The target is bacterial 5-hydroxyisourate hydrolase.

Target sequence: MGKLTTHVLDTANGKPGTNIIISLYQRTDSGSTLIKSTTTNHDGRTDEPLLEGQSLTAGKYELVFETAQYFRAIGVEVDEIPFLDDVVIRFGLNNTEQHYHVPLLVSPYSFSTYRGS

Starting nanobody: QVQLVESGGGVVQPGRSLRLSCAASGFTSYSFYEGWYRQAPGKQRELVASIGTGNGGIYYADSVKGRFTISRDNSKNTMYLQMNSLKPEDTAVYYCAKVVVPSPDDFEFVWGQGTQVTVSS

Co-folded model of the target and the binder:
């Protein structure tokens, strides 16, 4: 069964990124449509897949991670205008039977992602 | 299992240098992140320097910029932290960390046991 999942690690503090707001959008030539908004749990994951089963459709997608809000909430010093604000990852899904994992490594100054699976 | 072992810590006078090493052993798949952290008594652990894979991005905390240099020797699976012009404020246990991918759907920090650096006259 196909699904889309994510996982956030906070490299500034060396721990899971907990309680980070994540929004998933489907993109089209005419704009973006919000699919869902959720938060990461204590392990830096979402409690449910972002997409699974019939909701997993081929297309262009965008994940928005509200990372600057997270760093401020846990007491990390962030400039008034943060260098990294929200982190946005745009990606494509093709095979609806495949498991897609889009993780995030993030600090106030850098981020990395890769395709898992 | 990936294991990280730090070495090179010790007691030195202010203004001197030390070089820390972090040797990785065991399963050594591709790593997306490697870094040095330190924790002084009574303080939270803080990131000192990090190096990304692929793009070569290097980060230094403001407190160590210009004095510390992070590097990596992939042929030896070893990361280094060259610490010059050491100050008493650098006194801490230093830990290396990597983010590893134990399965396609997961990634997590792996930590060494730490090495003590003490800067005192």
């Amino acid at each position: 069964m196909g699904k889309l999942t994510t996982h956030v690690l906070d490299t500034a503090n060396g721990k899971p990124g907990t309680n980070i707001i994540i929004s998933l959008y489907q993109r089209t030539d005419s704009g973006s449509t919000l699919i869902k908004s959720t938060t990461t749990n204590h392990d830096g994951r979402t409690d449910e897949p972002l997409l699974e089963g019939q909701s997993l459709t081929a297309g262009k997608y965008e994940l928005v991670f509200e990372t600057a809000q997270y760093f401020r909430a846990i007491g990390v010093e962030v400039d008034e205008i943060p260098f990294l604000d929200d982190v946005v990852i745009r990606f494509g899904l093709n095979n609806t039977e495949q498991h897609y994992h889009v993780p995030l490594l993030v600090s106030p100054y850098s981020f990395s992602t890769y395709r898992g699976s | 299992q990936v294991q990280l072992v730090e070495s090179g810590g010790g007691v030195v006078q202010p203004g001197r240098s030390l070089r820390l090493s972090c040797a990785a052993s065991g399963f050594t798949s591709y790593s997306f992140y490697e870094g040095w952290y330190r924790q002084a008594p009574g303080k939270q652990r803080e990131l000192v320097a990090s190096i990304g894979t692929g793009n070569g991005g290097i980060y230094y905390a403001d407190s160590v910029k210009g004095r510390f240099t992070i590097s990596r020797d992939n042929s030896k699976n070893t990361m280094y932290l060259q610490m010059n012009s050491l100050k008493p404020e650098d006194t801490a246990v230093y830990y290396c960390a990597k983010v590893v991918v134990p399965s396609p759907d997961d990634f997590e920090f792996v930590w060494g046991q730490g090495t003590q650096v003490t800067v005192s006259s």

All structures and binding effects described here come from computation rather than measurement.

Trial 1 makes P104N and F107W in the binder's CDR3 loop (each chain is numbered sequentially). Pro104 rests against target Ser117, and Phe107 against target His7, Leu9, Pro103 and Leu105. The predicted effect is about neutral, so the starting design remains the running best. Trp107 hydrogen-bonds to target His7 and Tyr114 but leaves Leu105, while Asn104 finds no lasting partner. The gains and losses may cancel.

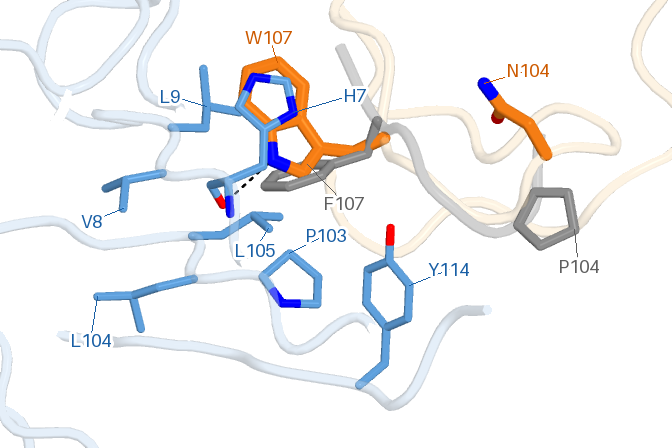
F107W and P104N are shown with old side chains gray, new ones orange, and target residues, including His7, Leu9 and Tyr114, blue. Dashes in these pictures mark polar contacts in a single prediction; some don't hold up in repeat predictions, and the text doesn't count them.

Trial 2 pairs Y33F with D106K. Tyr33, in the binder's CDR1, touches target Thr11, and Asp106 forms a salt bridge with target Arg45. By the score, the variant is about level with the running best. Phe33 keeps the threonine contact, whereas Lys106 only grazes the arginine. Neither the hydroxyl nor the salt bridge appears essential in this setting.

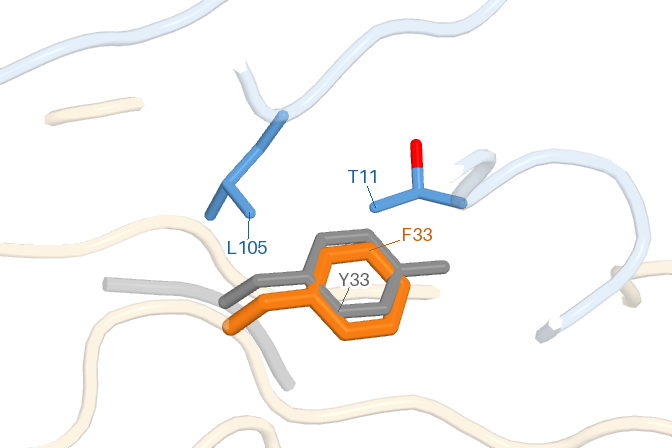
Y33F is shown beside target Thr11 and Leu105.

Trial 3 tests Y33W alone, enlarging the ring that lies against target Thr11. The predicted effect is negligible, and the mutation is not kept. Trp33 also reaches target Leu105, but binder Phe109 loses touch with target Asp10, which may offset the gain.

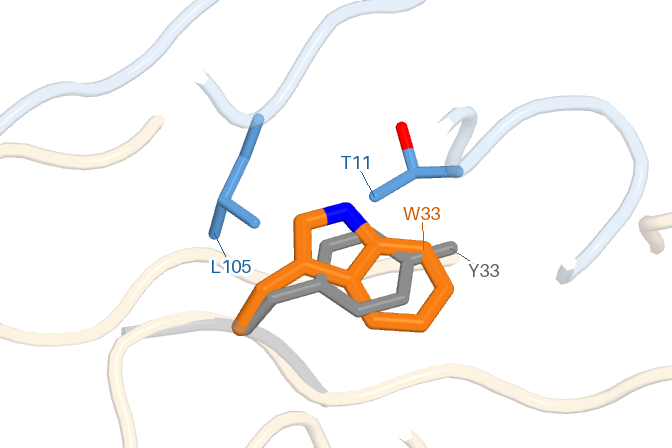
Y33W appears with target Thr11 and Leu105.

In trial 4, F107E puts a carboxylate where the phenyl ring meets target His7, Leu9, Pro103 and Leu105. The variant is far inferior by the score. No reliable binding arrangement emerges, so there are no new contacts to interpret. Plausibly, the loop as it stands cannot compensate for the lost hydrophobic packing and the cost of stripping water from a charge.

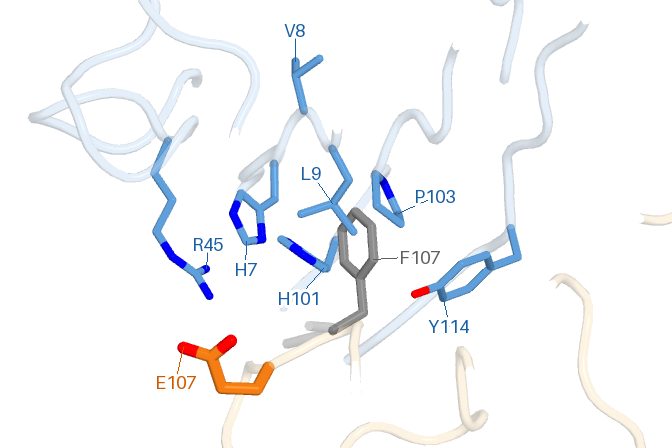
F107E is drawn with target His7, Leu9, His101, Pro103 and Tyr114.

Trial 5, F32Y, adds a hydroxyl to the CDR1 ring that leans on target Tyr114. The score hardly moves, and the starting design stays. Tyr32 makes the same contact, and its hydroxyl seems to contribute little.

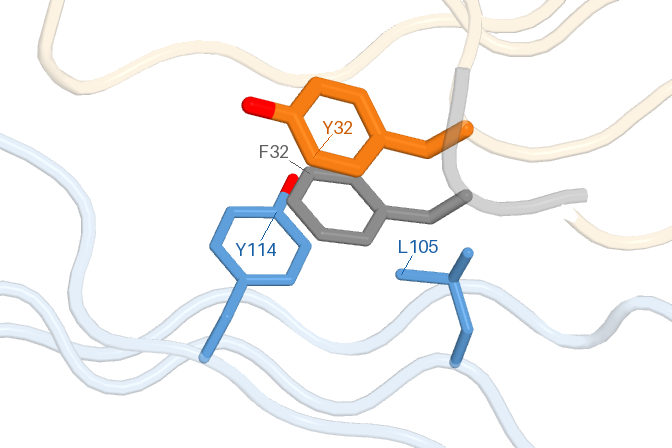
F32Y is shown near target Leu105 and Tyr114.

Trial 6 combines V99L, E108V and F109W in CDR3. Val99 touches target Leu9 and Leu105, Glu108 grazes Leu9, and Phe109 spans target Leu9, Asp10, Thr11, Gly14 and Lys15. The predicted effect is strongly negative. The binder cannot be placed with confidence. Enlarging both Val99 and Phe109 might crowd the surface around target Leu9, but no single mutation can be blamed.

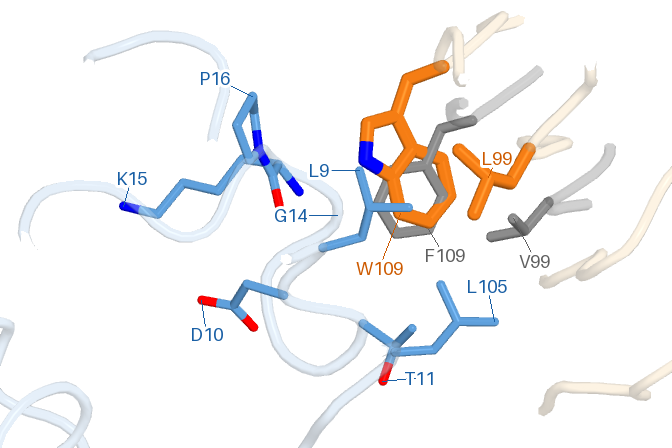
F109W and V99L appear with target Leu9, Thr11, Gly14, Lys15 and Leu105.

Trial 7 makes F107M, exchanging the ring against target His7, Leu9, Pro103 and Leu105 for a flexible thioether chain. This variant is superior by the score and becomes the running best. Met107 keeps those partners, adds target Tyr114 and makes a backbone hydrogen bond to His7, although binder Asp105 loses its hydrogen bond to target His99. Methionine probably conforms to this uneven surface better than a rigid ring.

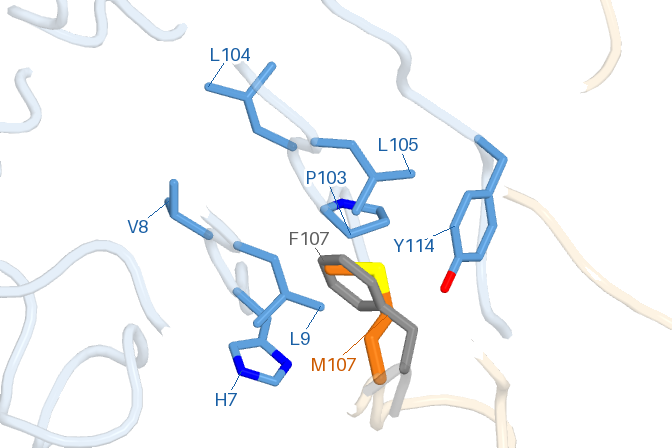
F107M is shown among target His7, Leu9, Pro103, Leu105 and Tyr114.

Trial 8 introduces F32V and E108K. Phe32 sits against target Tyr114, while Glu108 only brushes target Leu9. The predicted effect is positive, and both mutations join the running best. Val32 touches target Leu105 as well as Tyr114, and Lys108 stays peripheral. The compact valine may fit more easily, though this trial cannot separate that from the charge reversal.

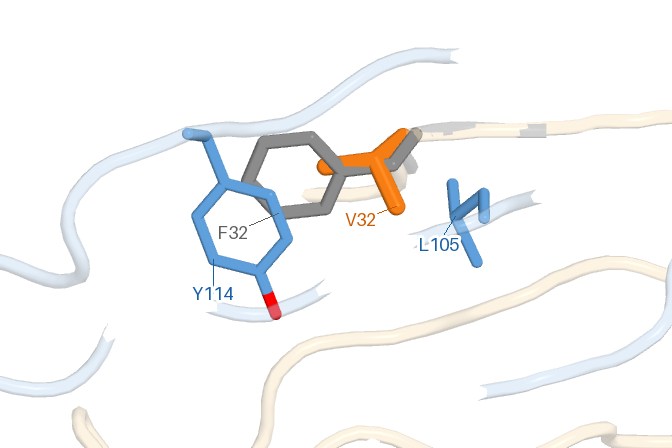
F32V is drawn beside target Leu105 and Tyr114.

Trial 9 brings together Y33N, P104Y and M107V. Tyr33 touches target Thr11, Pro104 touches target Ser117, and Met107 now lies against target His7, Val8, Leu9, Pro103, Leu105 and Tyr114. By the score, the result is far inferior. Tyr104 gains target His99, but Val107 loses target Val8, Pro103 and Leu105, and Asn33 scarcely reaches Thr11. The shorter side chains probably leave the interface underfilled.

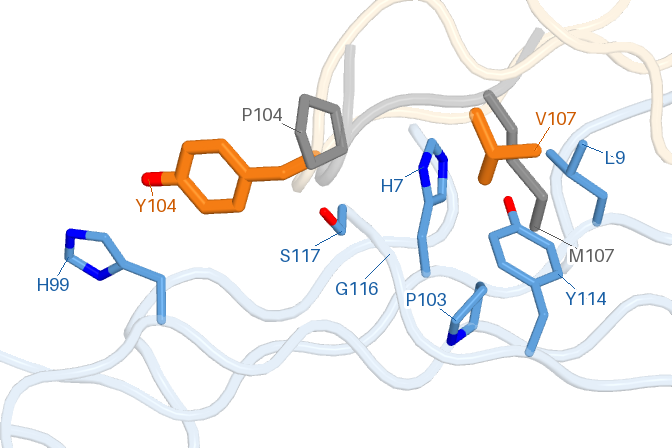
M107V and P104Y appear with target His7, Leu9, His99, Tyr114 and Ser117.

In trial 10, D106Y and M107Y replace the salt-bridge partner of target Arg45 and the methionine nestled beside target His7 and Tyr114. The predicted effect is large and negative. Tyr106 rests on the arginine without pairing its charge. Tyr107 gains target His101 but gives up His7, Val8, Leu105 and Tyr114. Both the missing charge pair and a poorly seated ring could contribute.

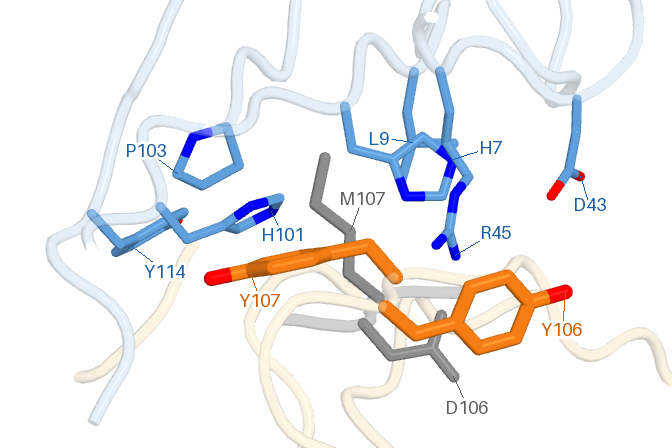
M107Y and D106Y are shown with target Leu9, Arg45, His101 and Pro103.

Trial 11 makes V99F, V101S and M107W. Binder Val99 touches target Leu9 and Leu105, binder Val101 touches target Tyr114, and Met107 shares all these partners. The combination is far inferior by the score. Phe99 extends to Tyr114, Ser101 has no stable contact, and Trp107 shifts toward target Arg45, His101 and Gly116. Since tryptophan was tolerated in trial 1, crowding by Phe99 or the loss of Val101 may matter here.

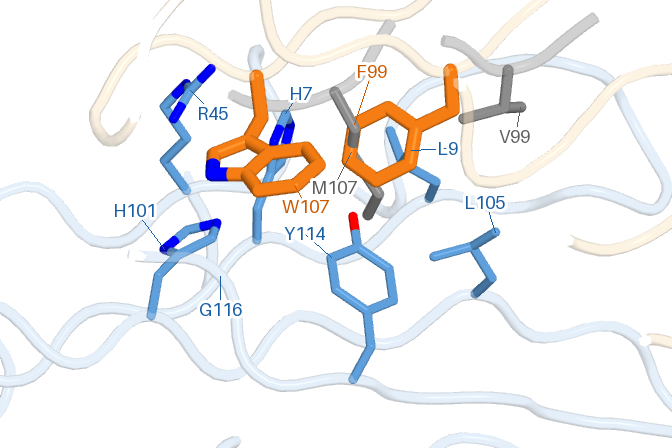
M107W and V99F are drawn with target Leu9, Arg45, His101, Leu105 and Tyr114.

Trial 12 tests D105N with F109V. Binder Asp105 lies against target His99 and His101 and hydrogen-bonds through its backbone to Arg45, while Phe109 covers target Leu9, Thr11, Gly14 and Lys15. A strongly negative effect is predicted. The modelled complex is too uncertain to show contacts. Losing the broad phenyl surface is a reasonable suspect, but the removed charge could also matter.

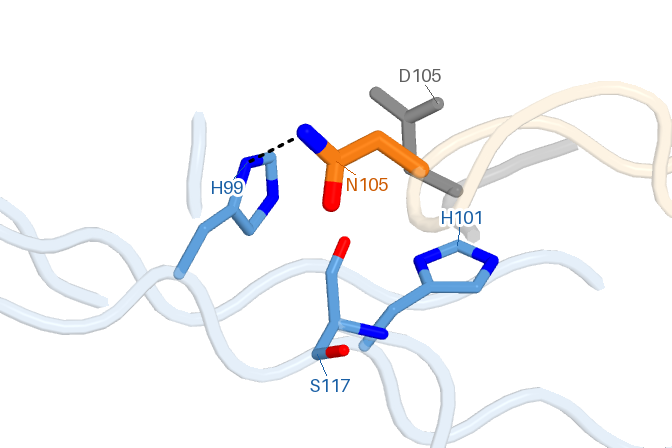
D105N is shown near target His99, His101 and Ser117.

Trial 13 restores the original phenylalanines with V32F and M107F. Val32 and Met107 both touch target Leu105 and Tyr114, with the methionine also reaching His7, Val8, Leu9 and Pro103. This design is far inferior to the running best by the score. Phe32 loses target Leu105, and Phe107 loses target Val8 and Tyr114. Only E108K now differs from the start, so it seems unable to supply the earlier gains by itself.

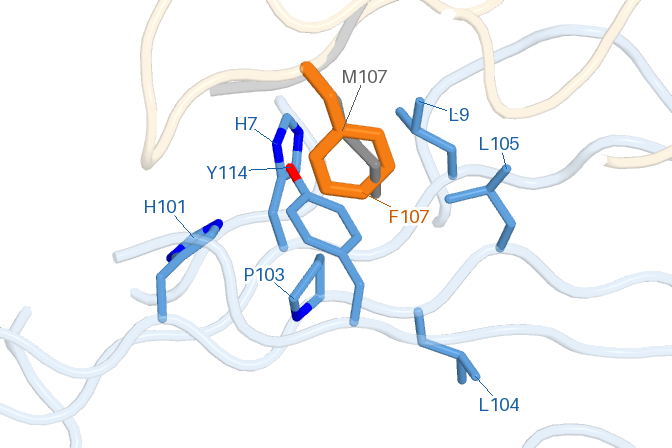
M107F appears among target His7, Leu9, Pro103, Leu105 and Tyr114.

Trial 14 isolates V32F, at the position touching target Leu105 and Tyr114. Its predicted effect is negative. Phe32 keeps both contacts, but binder Met107 loses Tyr114. This supports a role for valine in the gain of trial 8, perhaps because it leaves room for CDR3 to reach that tyrosine.

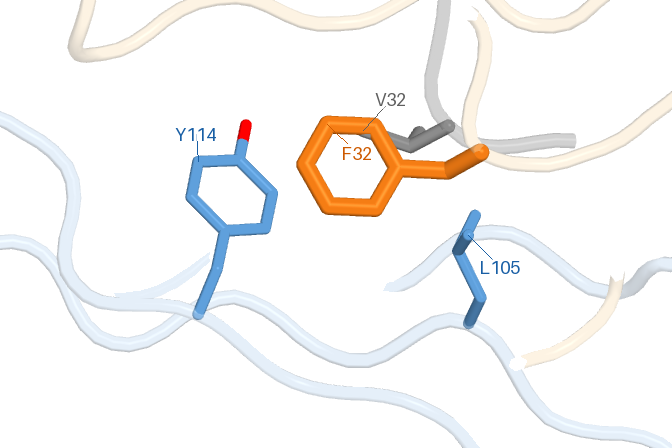
V32F is drawn with target Leu105 and Tyr114.

Trial 15 combines Y33T, V101L and P104V, whose original residues touch target Thr11, Tyr114 and Ser117, respectively. The score rates it far inferior. Leu101 keeps its partner, but Thr33 has no persistent contact and Val104 only skims the surface. Binder Val32 also loses target Tyr114. As in trial 9, shrinking residue 33 and removing the loop-stiffening proline may loosen the fit.

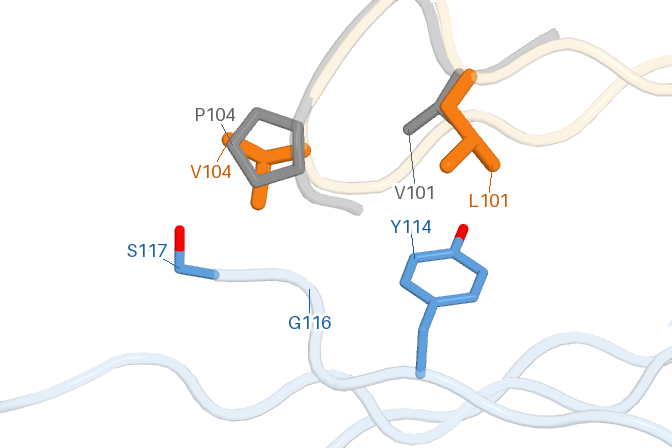
P104V and V101L are shown with target Tyr114, Gly116 and Ser117.

Trial 16 makes Y30R and F109M. Tyr30, in CDR1, grazes target Tyr114, while Phe109 covers target Leu9, Thr11, Gly14 and Lys15. The pair has a negative predicted effect. Arg30 remains marginal, and Met109 retains only Gly14. This stretch of the target seems to suit a broad ring better than a slender chain.

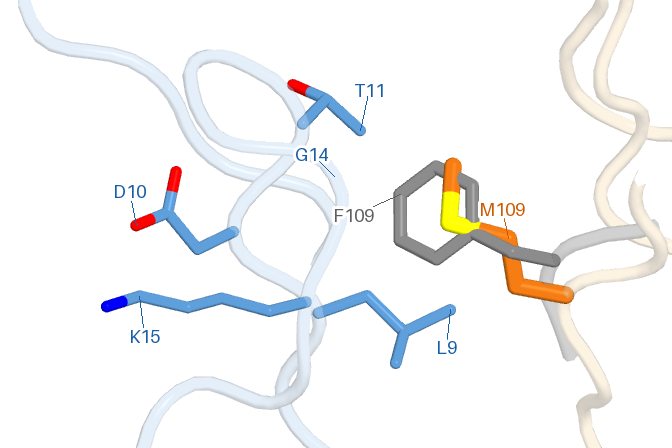
F109M appears beside target Leu9, Asp10, Thr11, Gly14 and Lys15.

Trial 17 introduces Y33W, D105G and M107E. Tyr33 touches target Thr11, and Asp105 meets target Arg45, His99 and His101. Met107 lies against target His7, Val8, Leu9, Pro103, Leu105 and Tyr114. The variant is superior by the score, and all three mutations enter the running best.

Glu107 trades much of that packing for hydrogen bonds to target His7, His101 and Tyr114, while still touching Pro103. Gly105 keeps the backbone bond to target Arg45 and adds one to the backbone of Gly116, and Trp33 reaches target Leu105. Glutamate fared very poorly in trial 4 and Y33W was neutral in trial 3, so context evidently matters. Glycine may let the loop bend so that the carboxylate finds its donors, while also removing a nearby negative charge, though no variant isolates this.

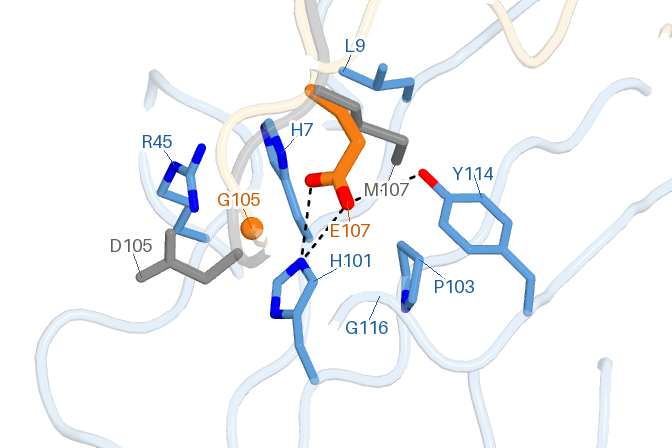
M107E and D105G are shown with target His7, Arg45, His101, Tyr114 and Gly116.

Trial 18 pairs V32W with E107Y. Val32 touches target Tyr114, and Glu107 hydrogen-bonds to that tyrosine and to target His7 and His101. The predicted effect is strongly negative. Trp32 spreads over target Pro103, Leu105, Ser112, Thr113 and Tyr114, and Tyr107 lies against target His7, Leu9, His101 and Pro103. However, the glutamate's hydrogen bonds vanish, as does the bond from binder Gly105 to target Gly116. Wider packing apparently cannot replace these polar interactions.

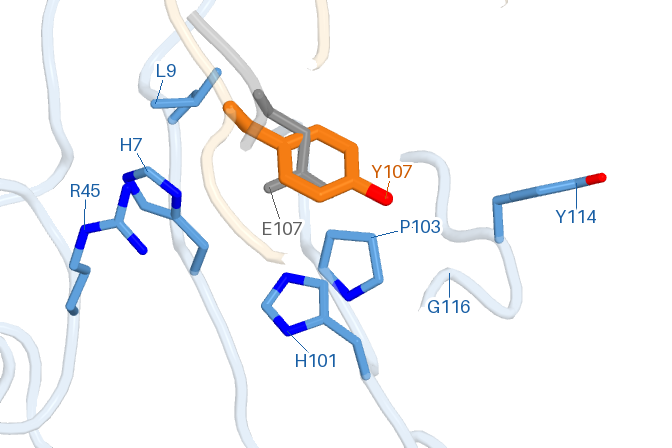
E107Y is drawn among target His7, Leu9, His101, Pro103 and Tyr114.

In trial 19, E107M and F109M replace the glutamate bonded to target His7, His101 and Tyr114 and the ring covering target Leu9, Thr11, Gly14 and Lys15. By the score, the design is far inferior. Met107 recovers most of its earlier packing, but Met109 again holds only Gly14, and binder Gly105 loses its bond to target Gly116. The lost hydrogen bonds and the lost ring probably both contribute.

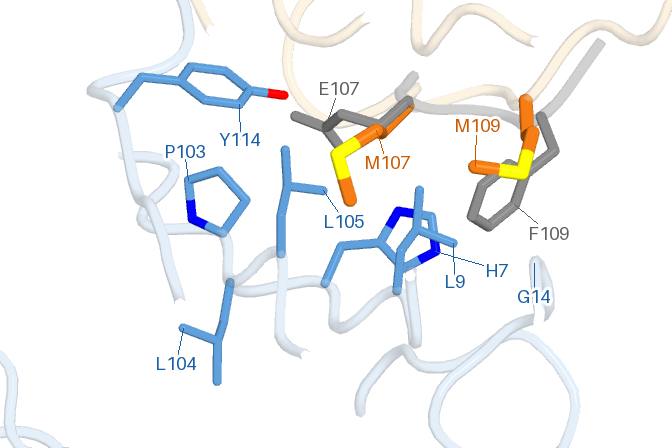
E107M and F109M appear with target His7, Leu9, Gly14, Pro103 and Tyr114.

The overall best is the design from trial 17, which carries F32V, Y33W, D105G, F107E and E108K. It is far superior to the start by the score, and its interface is predicted with confidence.

Final sequence: QVQLVESGGGVVQPGRSLRLSCAASGFTSYSVWEGWYRQAPGKQRELVASIGTGNGGIYYADSVKGRFTISRDNSKNTMYLQMNSLKPEDTAVYYCAKVVVPSPGDEKFVWGQGTQVTVSS

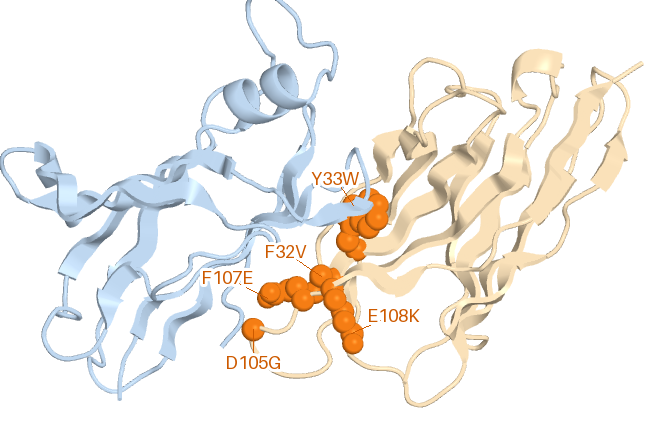
The whole final complex is shown with the target pale blue, the binder pale orange and side chains that differ from the start as orange spheres.

Against this target, the predictions favor an interface carried mainly by CDR3. Binder position 107 does best with a long, unbranched side chain: methionine for packing, or glutamate for hydrogen bonds to target His7, His101 and Tyr114. Glutamate is favored only in the later setting, where it arrives with Trp33 and a glycine at 105 whose backbone bonds to target Arg45 and Gly116. Binder Asp106 pairs with the same arginine, although replacing it was tolerated once.

Around this polar center, the favored designs keep binder Val99 on target Leu9 and Phe109 across target Leu9, Thr11, Gly14 and Lys15. In CDR1 they have a compact valine at 32 against target Tyr114 and an aromatic residue at 33 against target Thr11. Binder framework residues Tyr37 and Trp111, never mutated, both touch target Gly14, and Tyr37 hydrogen-bonds to the Thr11 backbone.

The predictions disfavor returning rings to binder positions 32 and 107, shortening 107, shrinking 33, enlarging 99 and replacing Phe109, though most of that evidence comes from combined mutations. Overall, they favor side chains that fit alongside their neighbors and satisfy the target's polar groups over those that simply cover more surface.